# Minibinder substitutions against an RNA 2',3'-cyclic phosphodiesterase

The target was an RNA 2',3'-cyclic phosphodiesterase from an Acidimicrobiia bacterium, or possibly one domain of it. Its site spanned several strands and neighbouring loops, mixing arginines with aromatic and aliphatic side chains.

Target sequence: MPRLFLAVFPPMEVVELLGGLERPEVEGLRWTVPEQWHITLRFLGEAEQGEVEDSLQGFRGLASTVRLGPASRRLGARVLVLPAEGLSELAAEVEARTASIGQPPDRRDFSGHLTLARARKRVPGTVVAQPFESEFLATELWLVSSQLRPDGARYTRLSHWPLMEKG

Starting binder, 71 residues: QLSASKAEQIARFFESLAESTDSEEYREKFRQLAERAASGDISSVLEFFFDELVDPVDDDEFVWLARMLEE

Predicted complex (target, then binder):
């Protein structure tokens, strides 16, 4: 059974800006690559693709303005992220539609983020608080599969739903 | 406890990884971590995971586990 999550992806112009961040090599710190950059709205874990797609049939969530930044920060000791604001309502709607599928929803409040790096022990202070500020309209919700491989996870975009512009 | 103890949640996390990996080597290691977590050996399980087994785990799973440590 595939491992699935629901996410939005930055558009190419934001991906290009993200590529401009400094990424010094530090022992025990691994930077994510452009193919991995996303903001998860709902992590499902092992789930049936068709069941998820059925639960989202006709989904018409509102397009959301996503604000990345204003700087990188730690999310816990071992993760470096860019905060991502603007997705809480969309995440709540997605969670409500999929609450019975896969892993139970996280009981914590939604904290949107784009993961920049992972540390074996602690993200070094020298890479924290790098300024980055960008904004984009999220116009698609994606269902994504994750294949766990020895050299890192691979993400495959499976299905998507258009998000509606506010009239 | 809304669903399960912290140890049970961490054990199920590693069981799920074991079921999903293509690697027989990593499958066996994740199963062993699940068993140790279920027996309450959380600190050493997490140290071993972060030292040796992080690469096959996707970022969302890594974040989930890392946040469990902060609760």
């Amino acid at each position: 059974m595939p491992r699935l999550f629901l996410a939005v992806f930055p558009p190419m112009e934001v991906v290009e800006l993200l590529g401009g961040l400094e990424r010094p090599e530090v022992e025990g710190l691994r930077w994510t690559v452009p193919e991995q950059w996303h903001i998860t709205l709902r992590f499902l874990g092992e789930a049936e693709q068709g069941e998820v797609e059925d639960s989202l049939q006709g989904f018409r969530g509102l397009a959301s303005t996503v604000r990345l930044g204003p700087a990188s920060r730690r999310l816990g000791a071992r993760v470096l992220v860019l905060p991502a604001e603007g997705l809480s309502e969309l995440a709540a709607e997605v969670e409500a539609r999929t609450a019975s599928i896969g892993q139970p929803p996280d009981r914590r409040d939604f904290s949107g983020h784009l993961t920049l790096a992972r540390a074996r022990k602690r993200v070094p202070g020298t890479v924290v608080a790098q300024p980055f500020e960008s904004e984009f309209l999220a116009t698609e919700l994606w269902l994504v599969s994750s294949q766990l491989r020895p050299d890192g996870a691979r993400y495959t975009r499976l299905s998507h739903w258009p998000l509606m512009e506010k009239g | 406890q809304l669903s399960a103890s912290k140890a049970e949640q961490i054990a199920r996390f590693f069981e799920s990884l074991a079921e999903s990996t293509d690697s027989e080597e990593y499958r066996e290691k994740f199963r062993q971590l699940a068993e140790r977590a279920a027996s309450g050996d959380i600190s050493s399980v997490l140290e071993f995971f972060f030292d040796e087994l992080v690469d096959p785990v996707d970022d969302d799973e890594f974040v989930w586990l890392a946040r469990m440590l902060e609760e």

All structures and binding outcomes here are predictions, with no experimental measurements behind them.

At the start, the binder's first helix lay against target Arg3 and Leu148, and its third touched Arg78. A loop and the fourth helix ran past target Arg118, Phe43 and Val79. Each mutant was made from the current lead, initially the starting design, and compared with it.

## A66L

The predicted binding call for A66L was no change. Ala66, in the binder's fourth helix, had only grazed target Val79, while leucine rested against Arg78. The extra nonpolar contact apparently offered little, and alanine stayed.

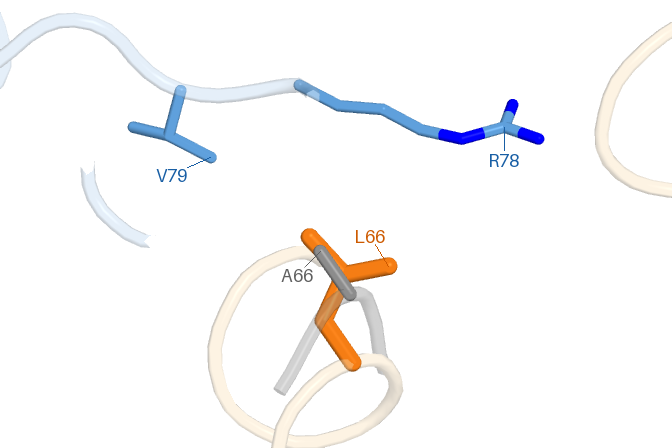
A66L beside target Arg78 and Val79, with the old side chain gray, the new one orange and target residues blue. Only one of the repeated predictions is pictured each time, with dashes for its possible hydrogen bonds; the description keeps to bonds found in a majority of the models.

## D59G

By the model's reckoning, D59G was a weaker binder than the current lead. Asp59, at the start of the fourth helix, had formed a salt bridge with target Arg118 and a backbone hydrogen bond to Tyr155. The mutant could not be placed reliably, so its contacts were uncertain. Losing the charge and loosening the backbone could both have contributed. Asp59 was retained.

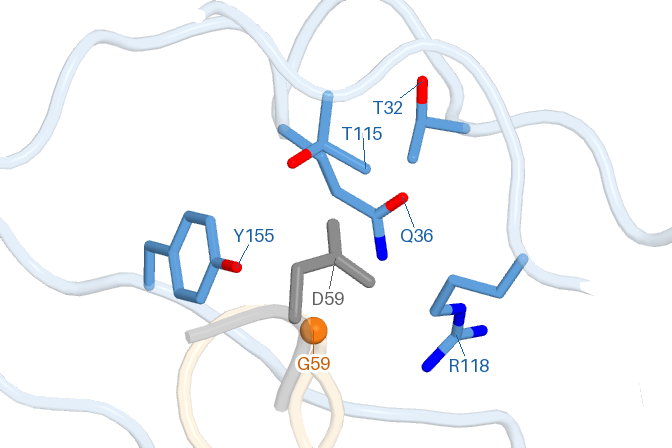
D59G with target Thr32, Gln36, Thr115, Arg118 and Tyr155.

## L17A

With L17A, the modelled association seemed to hold. Leu17, in the first helix, had leaned on target Arg3, whereas alanine only brushed Arg3 and Leu148. Binder Glu71 also lost its packing against Arg108. The leucine contact appeared dispensable, but the substitution was not adopted.

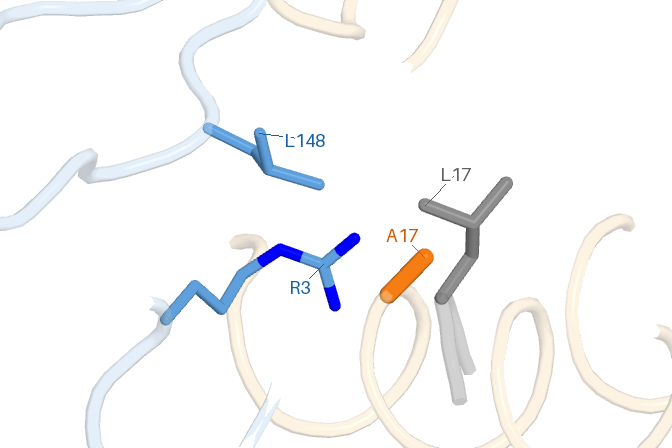
L17A with target Arg3 and Leu148.

## L17Y

Computationally, the L17Y mutant bound comparably to the current lead. Tyrosine covered target Leu148 as well as Arg3, and the Glu71 packing again disappeared. Since smaller and larger side chains fared alike, position 17 seemed tolerant of size. Leucine remained.

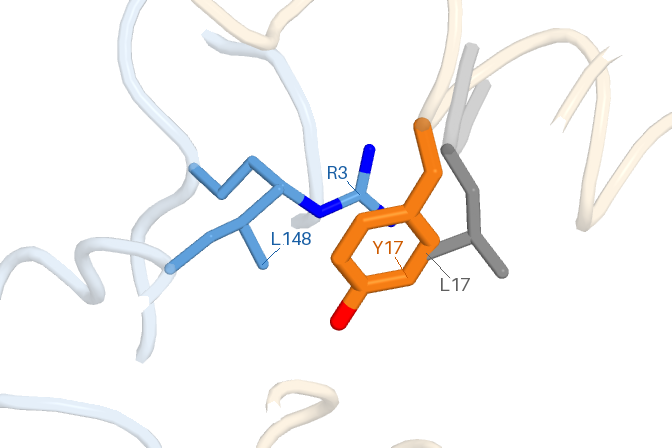
L17Y with target Arg3 and Leu148.

## A66Q

A66Q was predicted to be a better binder than the current lead. Where alanine had scarcely reached Val79, glutamine hydrogen-bonded to the backbone of target Leu75, Ala77 and Arg78 and lay against Gly76 and Arg78. Binder Val63 gained contact with Leu75, while Glu71 lost its packing on Arg108.

An amide can both donate and accept hydrogen bonds, which suits exposed loop backbone. Leucine had also reached Arg78 without benefit, so the polar bonds were the likely advantage. This mutant became the current lead.

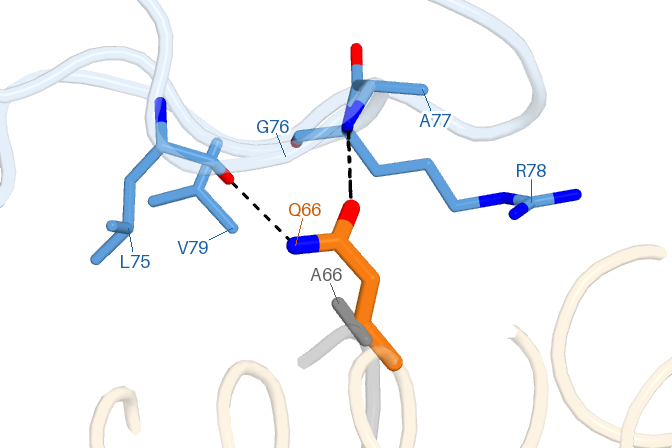
A66Q with the target stretch from Leu75 to Val79.

## W64S

The W64S substitution seemed to do nothing for predicted binding. Neither tryptophan nor serine at this fourth-helix position touched the target consistently. Elsewhere, binder Asp51 lost a salt bridge to Lys121 and Asp58 a backbone hydrogen bond to Arg118, at no evident cost. Trp64 was kept.

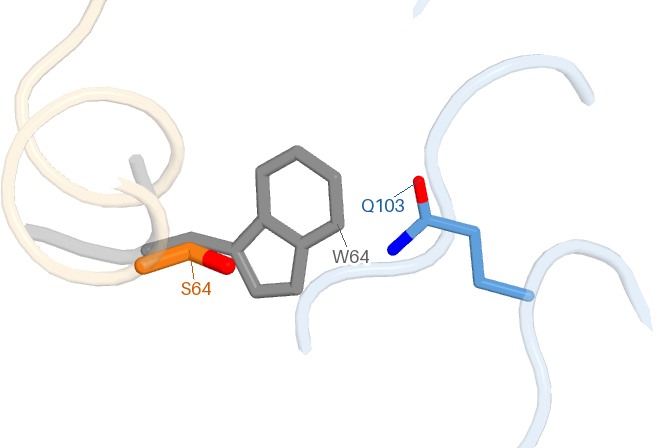
W64S with target Gln103.

## V63I

The computed binding call for V63I was a gain. Val63, in the fourth helix, had sat against target Leu75 and Val79. Isoleucine preserved those contacts and extended to His113. Its additional carbon probably filled this largely nonpolar patch more completely, even though binder Asp58 lost its backbone bond to Arg118. V63I joined A66Q in the current lead.

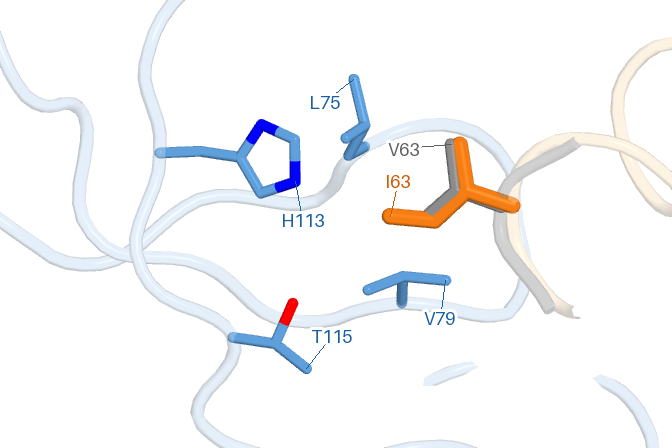
V63I with target Leu75, Val79, His113 and Thr115.

## D58S

By the model's reckoning, D58S was a much stronger binder than the current lead. Asp58, in the loop before the fourth helix, had hydrogen-bonded to target Ser146 and packed against it and Tyr155. Serine let go of Ser146, stayed against Tyr155 and restored the backbone hydrogen bond to Arg118. In the first helix, binder Phe13 gained contacts with Phe43 and Gln103, and Ser20 a hydrogen bond to Arg3.

A small, neutral side chain may have avoided the cost of partly burying a carboxylate and let the whole binder settle more closely. D58S was carried forward.

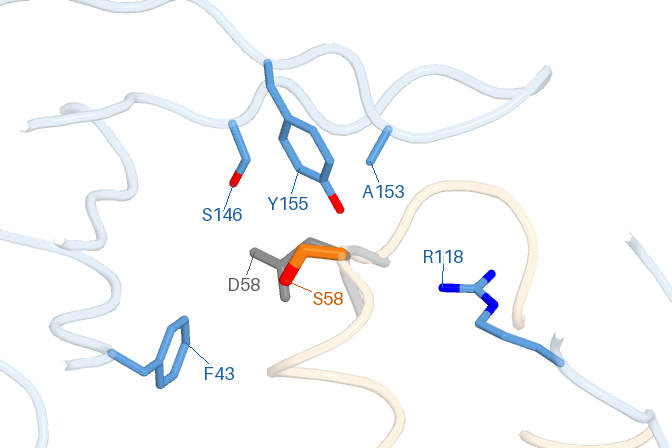
D58S with target Phe43, Arg118, Ser146, Ala153 and Tyr155.

## V54G

With V54G, the modelled association seemed to deteriorate sharply. Val54, in the same loop, had made a backbone hydrogen bond to target Arg118, but glycine bonded to Arg30 instead. The pose shifted: binder Leu46 met Arg78, Glu47 met Arg120 and Phe30 met Leu148, while the recently gained Phe13 and Ser20 interactions vanished. Valine's branched side chain probably restrained the loop in a way glycine could not, and Val54 stayed.

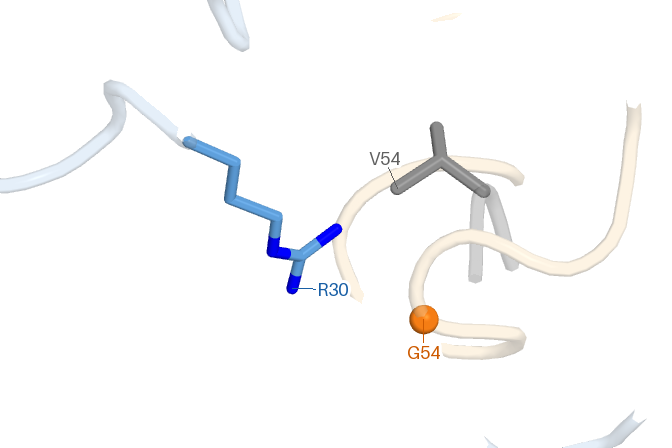
V54G with target Arg30, showing the old binder laid onto the new pose.

## S58I

Computationally, the S58I mutant bound far less favorably than the current lead. Isoleucine kept serine's backbone bond to target Arg118 and its contact with Tyr155, and added packing against Phe5 and Ser146. Binder Val54 and Asp55 also made new contacts, but Phe13 left Phe43 and Gln103, and Ser20 no longer packed on Arg3.

The Arg118 bond alone therefore could not account for serine's advantage. Both aspartate and isoleucine are larger, suggesting that bulk here kept the first helix from seating well. Ser58 was retained.

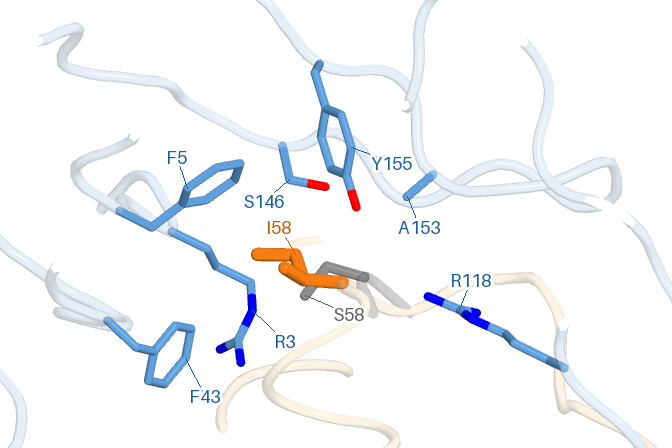
S58I with target Phe5, Arg118, Ser146 and Tyr155 among the surrounding residues.

## D60H

D60H was predicted to be a worse binder than the current lead. Asp60, early in the fourth helix, had hydrogen-bonded to target Thr40 and nestled against Thr40 and Phe43. Histidine kept only the Phe43 contact. Binder Phe13 again lost its partners, and Thr21 left Leu148. The ring probably could not reproduce the compact carboxylate's bonding geometry, so aspartate remained.

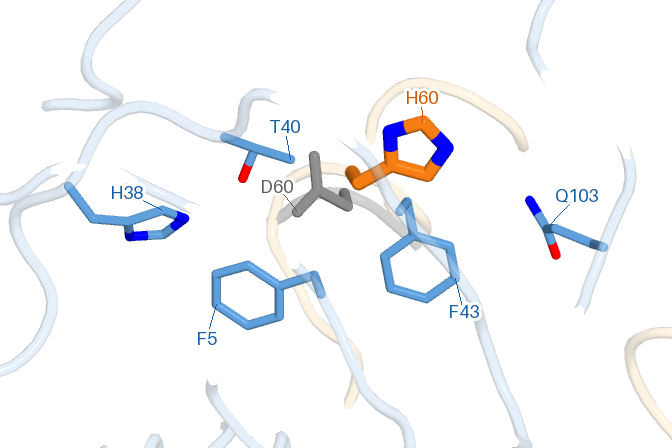
D60H with target His38, Thr40 and Phe43 among the nearby residues.

## E47D

The E47D substitution seemed to hurt predicted binding badly. Neither acid at this third-helix position had a lasting target contact. Binder Asp55 gained a backbone bond to Ala153, while Phe13 lost Phe43 and Gln103, and Ser20 its bond to Arg3. Local contacts did not explain so large a drop, though aspartate's poorer helix-forming tendency may have mattered. Glu47 stayed.

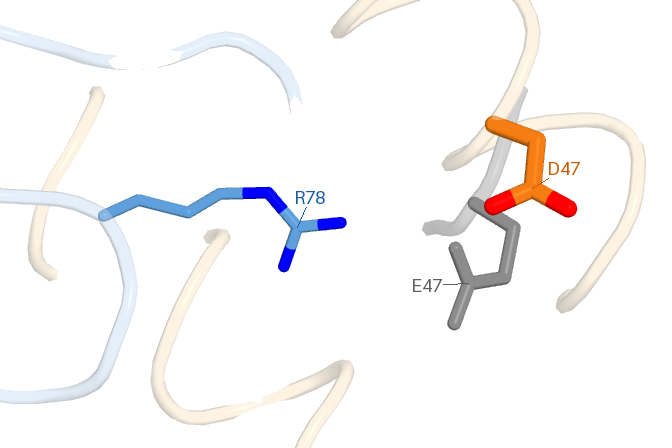
E47D with target Arg78.

## E61D

The predicted binding call for E61D was no change. Glu61, in the fourth helix, had formed a salt bridge with target Arg3 and packed against Arg3 and Phe43. The shorter aspartate kept only the salt bridge. Binder Ser20 lost its bond to Arg3, while Ser16, Thr21 and Ser23 gained interactions with Glu46, Leu148 and Pro150, respectively. The preserved charge, perhaps helped by these adjustments, appeared sufficient. The current lead kept glutamate.

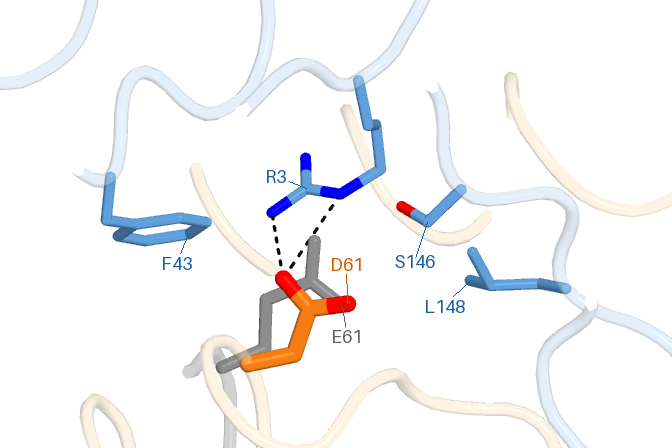
E61D with target Arg3, Phe43, Ser146 and Leu148.

## E52H

By the model's reckoning, E52H was as good a binder as the current lead. Position 52, in the third helix, made no persistent target contact as either glutamate or histidine, which probably explained the indifference. The substitution was not taken up.

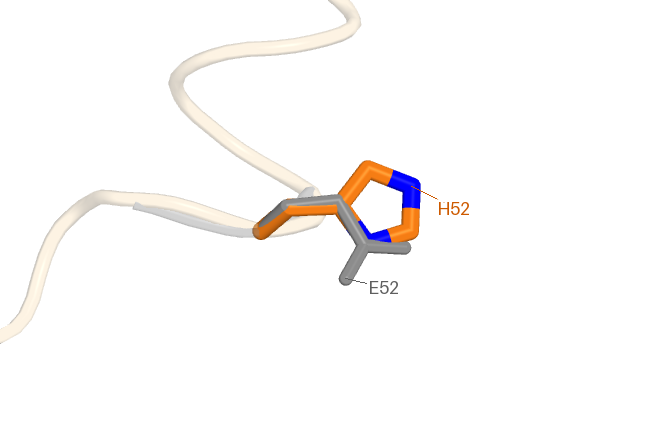
E52H, with no target residue near enough to be drawn.

## T21I

With T21I, the modelled association seemed to hold. Threonine and isoleucine both rested on target Leu148 from the loop after the first helix. Binder Phe13 lost contact with Gln103, and Leu17 and Ser20 stopped packing on Arg3. A more hydrophobic partner for Leu148 brought no net benefit, and Thr21 remained.

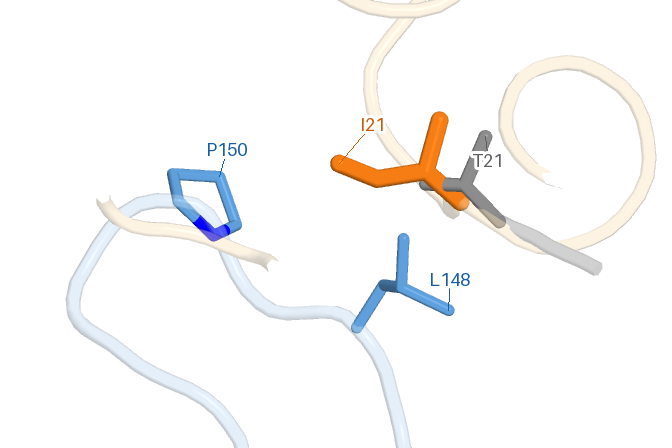
T21I with target Leu148 and Pro150.

## F50Y

Computationally, the F50Y mutant bound far less favorably than the current lead. Both rings lay against target Arg78 from the third helix. Binder Phe30 gained contact with Leu148, but Phe13 lost Gln103, Thr21 lost Leu148 and Pro56 lost Arg149. The unchanged local contact left the drop unexplained, although the added hydroxyl may have been hard to accommodate. Phe50 was kept.

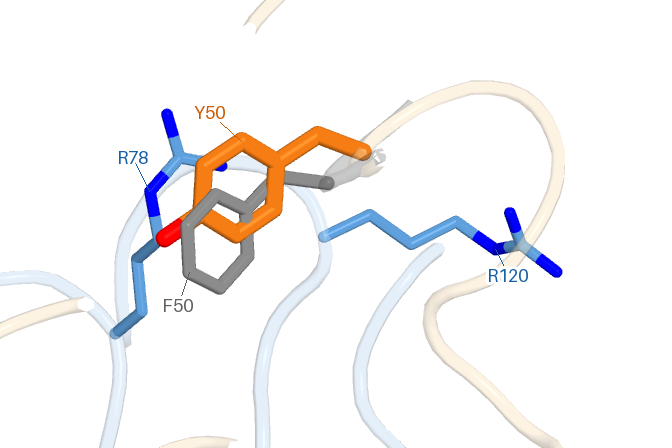
F50Y with target Arg78 and Arg120.

## The resulting design

The best design combined A66Q, V63I and D58S. It was predicted to bind far better than the starting design, with a confidently modelled interface.

Final sequence: QLSASKAEQIARFFESLAESTDSEEYREKFRQLAERAASGDISSVLEFFFDELVDPVSDDEFIWLQRMLEE

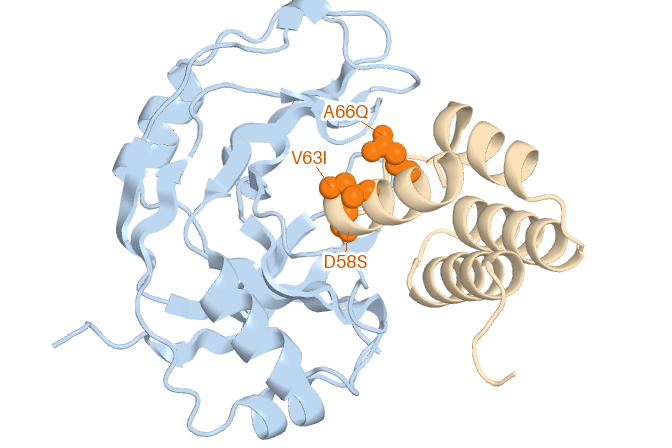
The whole final complex, with the target pale blue, the binder pale orange and the side chains that differ from the start shown as orange spheres.

## What the target wanted from a binder

The predictions favored an interface centred on the binder's loop from Val54 to Ser58 and the helix after it. The loop offered backbone hydrogen bonds to target Arg118 and did best with valine at 54 and a small, neutral serine at 58. Acidic side chains followed: Asp59 for target Arg118, Asp60 for Thr40, and either acid at 61 for Arg3. Further along, the models preferred hydrophobic Ile63 against Leu75, Val79 and His113, and the amide of Gln66 against the backbone from Leu75 to Arg78.

Binder positions 17, 21, 52 and 64 tolerated the substitutions tried. The predictions argued against glycine at 54 or 59, bulk at 58 and histidine at 60, and also against the seemingly conservative E47D and F50Y. Several weaker mutants gained contacts while pulling binder Phe13 off target Phe43, so added packing was best judged by its effect on the whole interface.